# Designing a minibinder for adenosylmethionine decarboxylase

The target is adenosylmethionine decarboxylase: MNVMPANPILDSNTFGMEVVLDLYDCNPETIRSKEKLQEYTRELCQVIEMTPYGAPFAERFGLNEAKTAGYSIVQLIETSSITGHFSEEWNSAYINIFSCREFDPEQAAEFSKNFFEANRVETTLHVRK

The starting binder is: SLSLSEMIEILREMLAELRRMAREEAGSDNEALKVQIQALILFVESRLREAEEIEAAGEEGSEEGEEFMAILEKQLAAIEENIAAAESQ

Predicted starting complex, target first:
Amino acid sequence: MNVMPANPILDSNTFGMEVVLDLYDCNPETIRSKEKLQEYTRELCQVIEMTPYGAPFAERFGLNEAKTAGYSIVQLIETSSITGHFSEEWNSAYINIFSCREFDPEQAAEFSKNFFEANRVETTLHVRK
Amino acid sequence: SLSLSEMIEILREMLAELRRMAREEAGSDNEALKVQIQALILFVESRLREAEEIEAAGEEGSEEGEEFMAILEKQLAAIEENIAAAESQ
Repeated sequence: MNVMPANPILDSNTFGMEVVLDLYDCNPETIRSKEKLQEYTRELCQVIEMTPYGAPFAERFGLNEAKTAGYSIVQLIETSSITGHFSEEWNSAYINIFSCREFDPEQAAEFSKNFFEANRVETTLHVRK
Repeated sequence: SLSLSEMIEILREMLAELRRMAREEAGSDNEALKVQIQALILFVESRLREAEEIEAAGEEGSEEGEEFMAILEKQLAAIEENIAAAESQ
């Protein structure tokens, strides 16, 4: 793990953290399955050790254009959220994890890459003060 | 605690704000923000539809209605934080 655990990301002077995951060459059957996306969302909550508020939301959006067609996901968590969109045309995923509690960004990225069988994940970390 | 009708009003206000933000970002290159805003719009629309169905059926006092409202109240607080964070981008 490239950032943790020797130097925690959050301390008493930081509000929270945001991790953006861009996944490429995802398994097309997985990103088109509502049930699989709900499973991903539940398991991601376990990986980042956050308790979800309500069931995982997954609904298709952007159907009027091939580039934007695919599922969007939402999971609200205590002072946290997971949001994302999946492009069926590009087999790509764009996931945002925001939390006021610390989680391991590389663990979240590795889990997501493995779940979708993506060949590449790009991770961007923003620390919010 | 909030009544179901109060929650419906809040959801409608949140939806209006999210739609305003989506229009403001329509021409921008901030794709991550666009994805976040649109996902929240879909979610709020879904919550509003379910809340309105419960209200129309008079089921806010049922066990399922009370559980829906308890979960939704927590979700409203989280959505408010997400809107605030998105506006600061």

All structures and binding outcomes here are computed predictions, and none has been tested by experiment.

## Binder helix 2 beside target F57 and F61

The first candidate, L42P, shows poorer predicted binding than the starting design. L42 sits in binder helix 2, against the rings of target F57 and F61. Proline still touches both, and binder Q36 gains contact with target N96, so lost contacts do not explain the result. A likely cause is helix strain, since proline has no backbone NH to donate a hydrogen bond. The starting design remains the incumbent, the best design so far and the one that receives the next mutation.

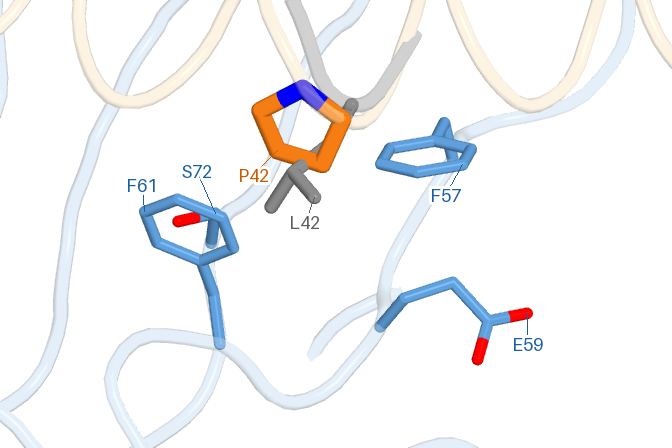
L42P near target F57 and F61, with the old side chain in gray, the new one in orange and target residues in blue. Each close-up shows one of several predicted models, with close polar atoms joined by dashes; the text goes by what most predictions agree on, which may be fewer bonds.

As I read the prediction, Q38A is a large loss for binding. Binder Q38, a turn earlier in the helix, lies against target F61, and with alanine there the binder has no reliable placement on the target. Glutamine can cover an aromatic ring despite being polar, and a methyl group is probably too short to do so.

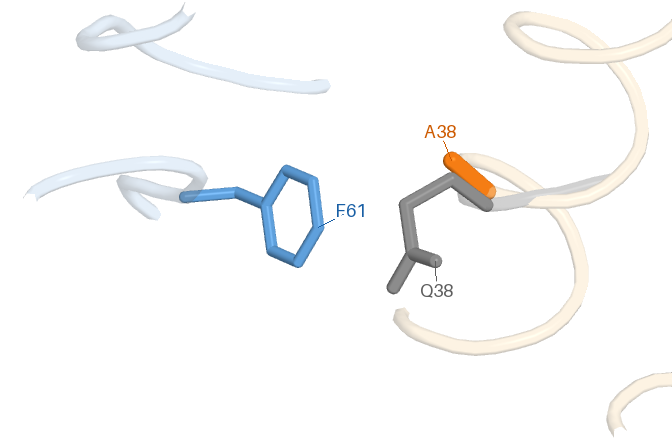
Q38A overlaid on the incumbent's pose, beside target F61.

## Binder helix 3 beside target Y53 and L76

The Q75M form is predicted to grip the target far less tightly. In helix 3, binder Q75 rests on target Y53 and L76 and hydrogen-bonds to the Y53 backbone. Methionine has similar reach but lacks the amide, and no trustworthy bound structure emerges. This suggests that filling the space is not enough.

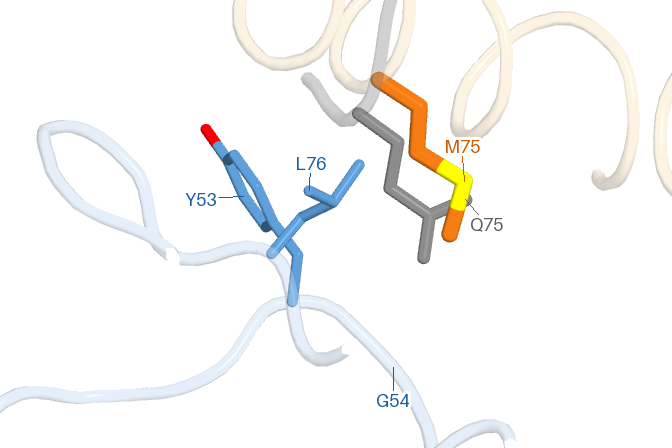
Q75M with target Y53, G54 and L76.

Adding Q75V to the binder should make binding much weaker. Again, the position of the binder is left uncertain. Valine is short, branched and nonpolar, so it cannot replace the hydrogen bond to target Y53 and may also fall short of target L76.

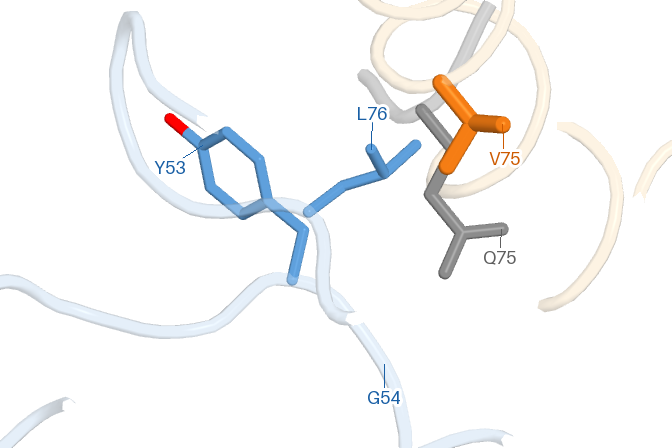
Q75V next to target Y53, G54 and L76.

With Q36S+A39G+Q75L+N82D present, the binder's hold is expected to loosen greatly. In the incumbent, binder Q36 only grazes the target, A39 meets target T83, and Q75 and N82 hydrogen-bond to target Y53 and S81, respectively. The candidate has no dependable bound arrangement. Losing the amide at 75 is a plausible cause, as is a flexible glycine within helix 2, but their effects cannot be separated.

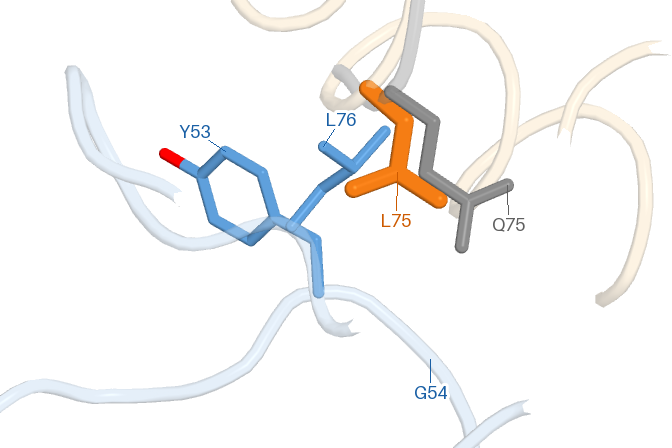
Q75L from this candidate, overlaid on the incumbent's pose near target Y53, G54 and L76.

Candidate K74V behaves in the prediction as a severely compromised binder. Binder K74 lies along target Y53, whereas the valine form cannot be placed with confidence. Lysine's long aliphatic stem suits an aromatic surface. Valine may lack the reach, and its branching close to the backbone is less favorable in a helix.

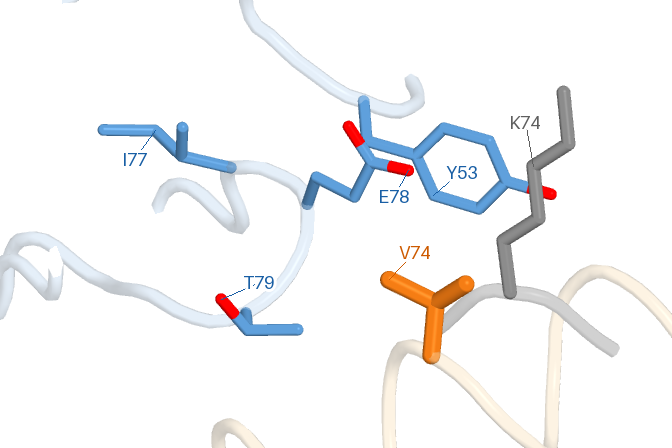
K74V with target Y53, I77, E78 and T79.

The Q75Y variant shows poorer computed binding. Tyrosine keeps contact with target Y53 but gives up both the backbone hydrogen bond and the packing against target L76. Contact between the aromatic side chains may offer partial compensation, since the setback is smaller than with methionine or valine.

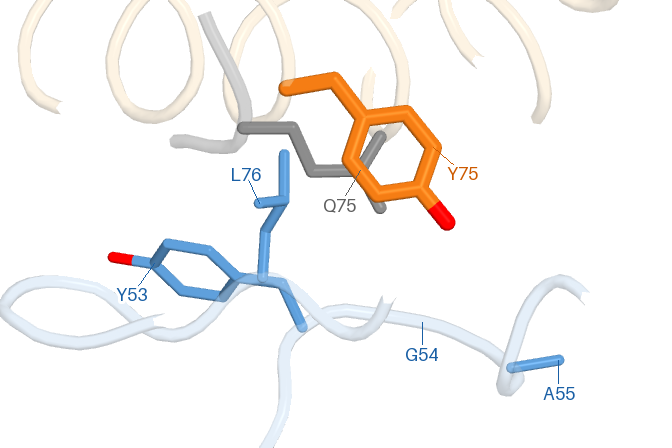
Q75Y among target Y53, G54, A55 and L76.

I read F43E+I71A+K74A+Q75A as a heavy predicted loss for binding. Binder F43, in helix 2, covers a hydrophobic patch formed by target F57, V74 and L76. Binder K74 and Q75 lean on target Y53, which I71 only brushes. The candidate yields no convincing complex. A charge on the patch and shorter side chains along helix 3 could each do harm, so no single mutation takes the blame. The starting design is still the incumbent.

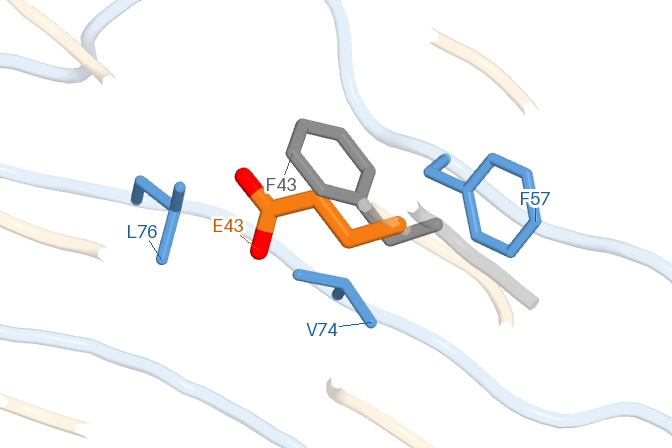
F43E from this candidate, overlaid on the incumbent's pose at target F57, V74 and L76.

## The early turns of binder helix 2 and the neighboring helix

The A32S form is predicted to grip the target more tightly. Binder A32 has no lasting contact with the target, but serine touches target V20 and hydrogen-bonds to target N96. The added hydroxyl appears to give this end of helix 2 a polar attachment to the target's strands. A32S is carried forward in the new incumbent.

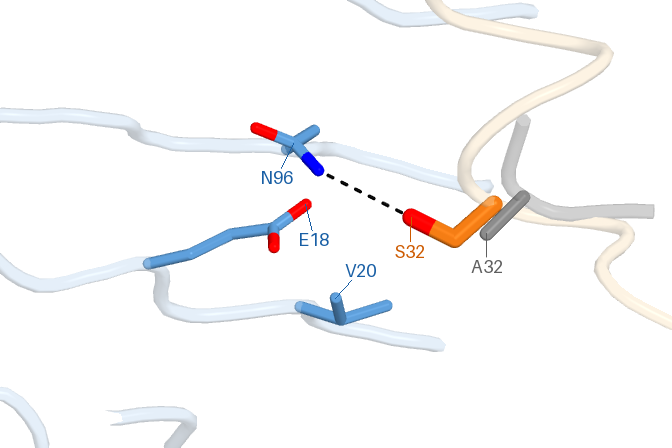
A32S with target E18, V20 and N96.

Adding S32H+V35F+I79L+E81K should make binding tighter still. Histidine at 32 keeps contact with target V20, extends to target D22 and Y94, and hydrogen-bonds to D22 in place of N96. Phenylalanine at 35 keeps target H85 and exchanges target G84 for Y94. In helix 3, leucine at 79 meets target L76 as isoleucine did, and position 81 stays peripheral despite its reversed charge. Binder A39 loses contact with target T83.

The new rings plausibly cover the strands more fully, although no mutation is tested alone. All four pass into the incumbent.

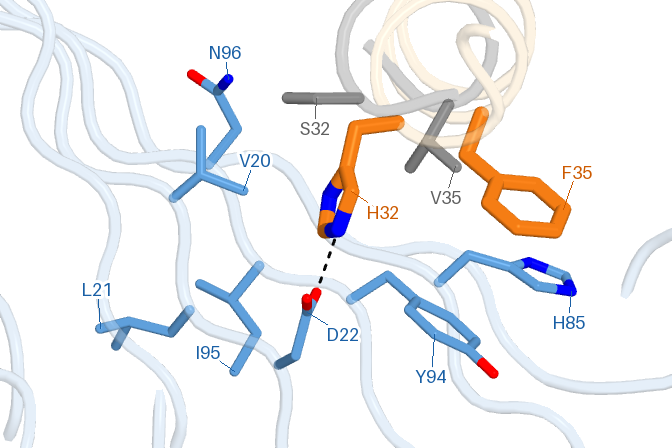
S32H and V35F near target V20, D22, H85, Y94 and N96.

Provided Q75T is present, the binder's modelled hold loosens. Threonine only skims target Y53 and L76, and the backbone hydrogen bond disappears. Binder H32 gains a hydrogen bond to target N96, but that does not make up the difference. Polarity at 75 seems insufficient without glutamine's reach.

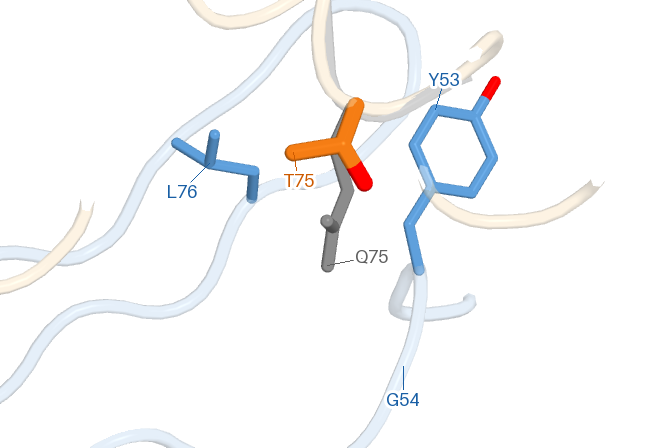
Q75T beside target Y53, G54 and L76.

Candidate E31I behaves as the incumbent's equal in predicted binding. Binder E31 has no consistent partner on the target, while isoleucine reaches the ring of target Y94. Elsewhere, binder L40 loses the contact it makes with target T83 in the incumbent. These changes may cancel, or both may matter little. E31I is not kept.

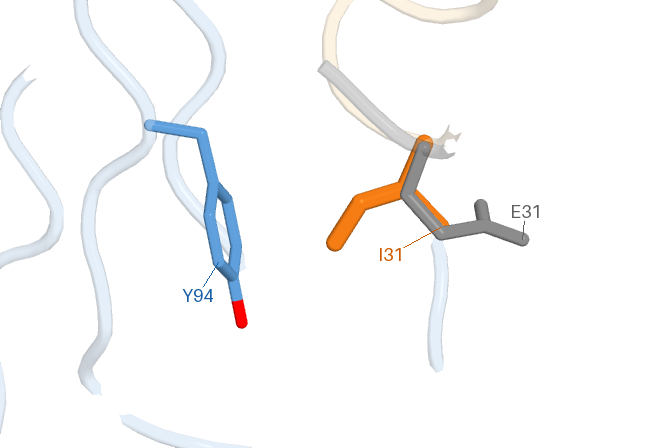
E31I next to target Y94.

## Both binder helices across the target's sheet

The Q36V+L40V+A78L+A85S variant shows much poorer predicted binding. Binder Q36 and L40 both sit against target T83, and the shorter valines scarcely reach the target. Serine at 85 gives up alanine's contact with target F98. Leucine at 78 does reach target E78, where alanine only grazed nearby residues.

Packing is also lost between binder H32 and target D22, binder Q75 and target Y53, and binder Q89 and target R128. Such scattered losses suggest that the whole binder sits differently, though the responsible mutation cannot be identified.

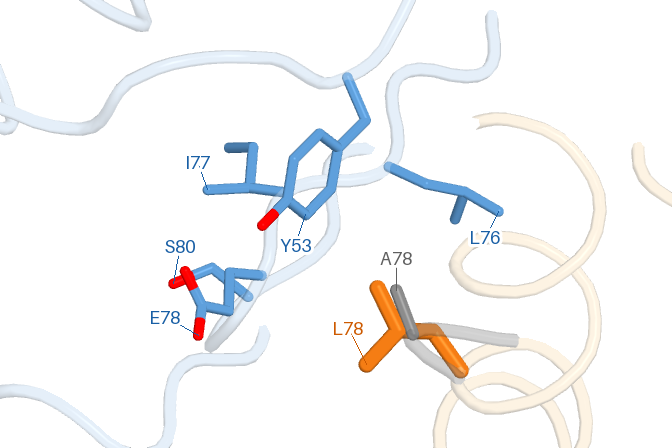
A78L from this candidate, with target Y53, L76, I77, E78 and S80.

The way I see it, H32Y is a loss for predicted binding. Like histidine, tyrosine contacts target V20, D22 and Y94 and hydrogen-bonds to D22. Binder L40 parts from target T83, but that also happens with E31I at no net cost. The contacts therefore leave the result unexplained, though the larger ring may fit less comfortably.

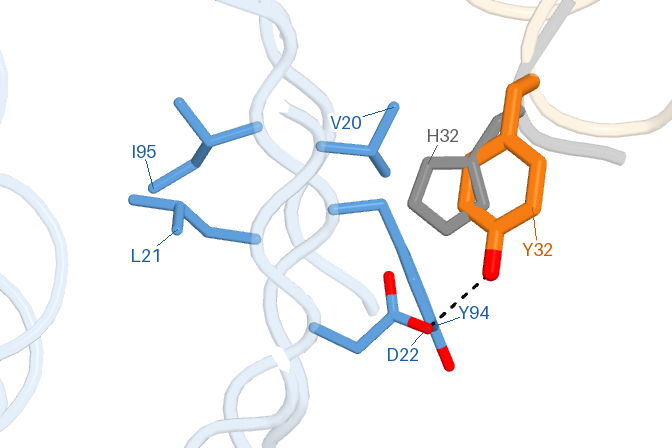
H32Y with target V20, D22 and Y94.

The H32E+L42A+F43K+I71E form is expected to grip far less tightly, and its position on the target is unresolved. Glutamate replaces the histidine bonded to target D22, inviting repulsion between acids. L42A and F43K remove hydrophobic cover from target F57 and its neighbors, while I71E adds a charge near target Y53 and G54. Any of these could contribute, and the incumbent stands.

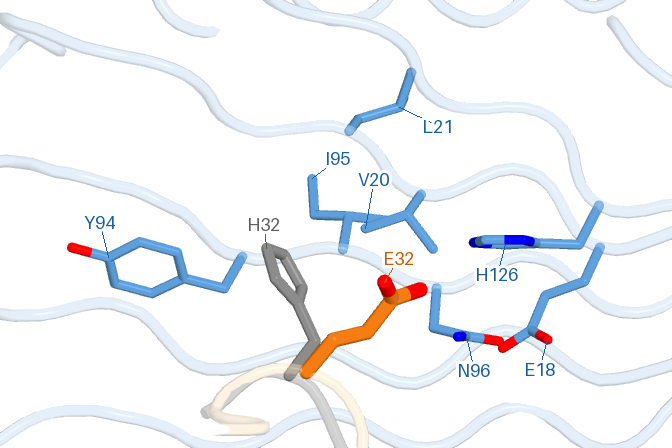
H32E from this candidate, overlaid on the incumbent's pose near target E18, V20, Y94 and N96.

## Along binder helix 3, from target Y53 to F98

Adding K74Q should leave binding about the same. Glutamine lies against target Y53 just as lysine does. Together with K74V, tried on an earlier incumbent, this suggests that a long, flexible stem matters more here than a positive charge. The incumbent keeps K74.

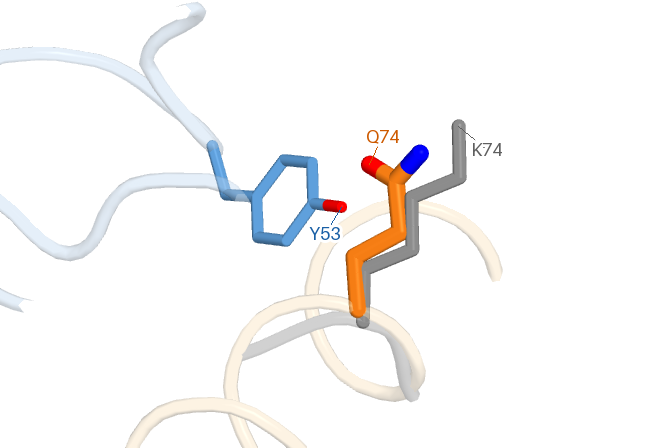
K74Q beside target Y53.

With N82A present, the binder's hold is predicted to tighten. Binder N82 touches and hydrogen-bonds to target S81, whereas alanine makes only glancing contact with target S80 and S81. The contacts alone do not explain the gain. Perhaps the hydrogen bond fails to repay the cost of stripping water from asparagine, or alanine steadies the helix. N82A joins the incumbent.

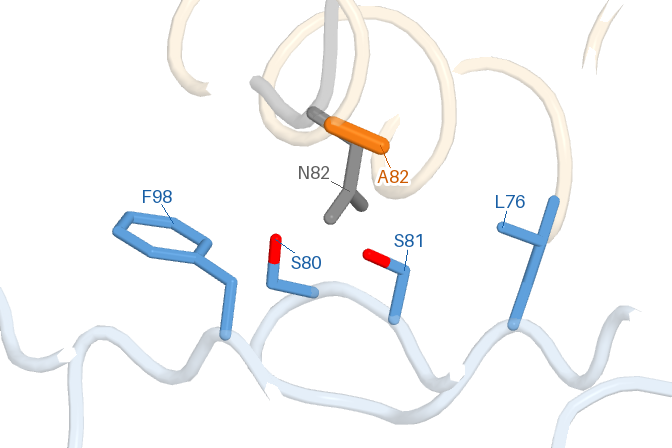
N82A with target L76, S80, S81 and F98.

Candidate A85I is modelled as a binder on a par with the incumbent. Isoleucine retains alanine's contact with target F98 and adds target F15. Binder H32 gains a hydrogen bond to target N96, while binder Q89 loses contact with target R128. The extra hydrophobic surface apparently brings no net benefit, so the binder keeps A85.

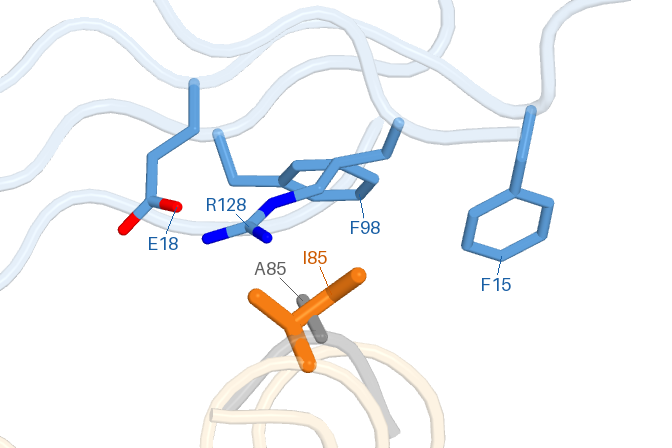
A85I among target F15, E18, F98 and R128.

The Q75K variant shows far poorer predicted binding. Lysine preserves the packing against target Y53 and L76 but not the hydrogen bond to the Y53 backbone. Binder Q36 and Q89 also lose their contacts with target T83 and R128, respectively. A charged amine seems a poor substitute for the neutral amide, even on a side chain long enough to reach.

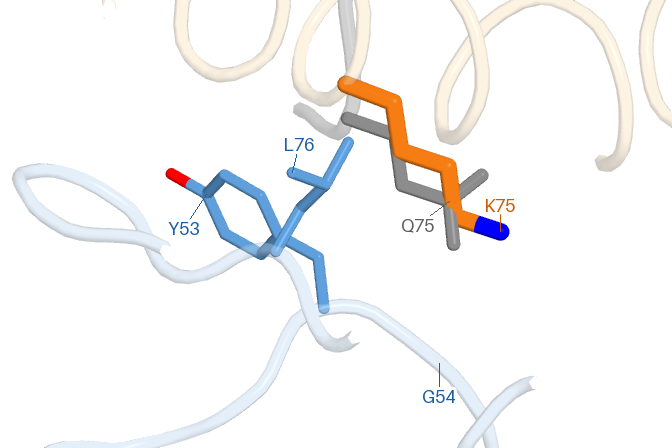
Q75K with target Y53, G54 and L76.

## The whole interface

The best design in the series carries A32H+V35F+I79L+E81K+N82A relative to the start. Its predicted binding is far better than the starting design's, and its interface is modelled with confidence.

Its sequence is: SLSLSEMIEILREMLAELRRMAREEAGSDNEHLKFQIQALILFVESRLREAEEIEAAGEEGSEEGEEFMAILEKQLAALEKAIAAAESQ

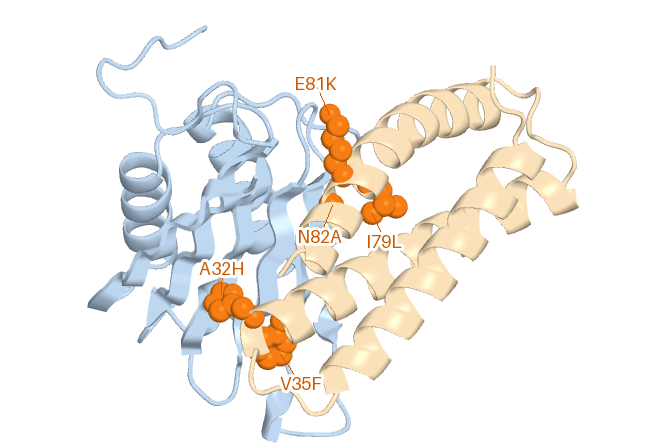
The final complex, with the target in pale blue, the binder in pale orange and side chains that differ from the start as orange spheres.

The predictions favor two helices that cover the target's hydrophobic strand surface and add well-placed hydrogen bonds. On binder helix 2, they favor histidine at 32, bonded to target D22, together with phenylalanine at 35 against target H85 and Y94, although these improve the design only as part of a group. Binder Q36 and L40 cover target T83, Q38 reaches target F61, and the hydrophobic L42 and F43 cover target F57, F61, V74 and L76.

On helix 3, the clearest preference is glutamine at 75, whose amide bonds to the backbone of target Y53. Every replacement tried there fares worse. Position 74 accepts lysine or glutamine, 79 meets target L76 with leucine or isoleucine, 82 prefers alanine to asparagine, and 85 accepts alanine or isoleucine against target F98.

The predictions argue against proline at 42, alanine at 38, valine at 74 and tyrosine at 32. Less directly, because the evidence comes from combined mutations, they also discourage a charge at 43, an acid at 32 and shorter side chains facing target T83.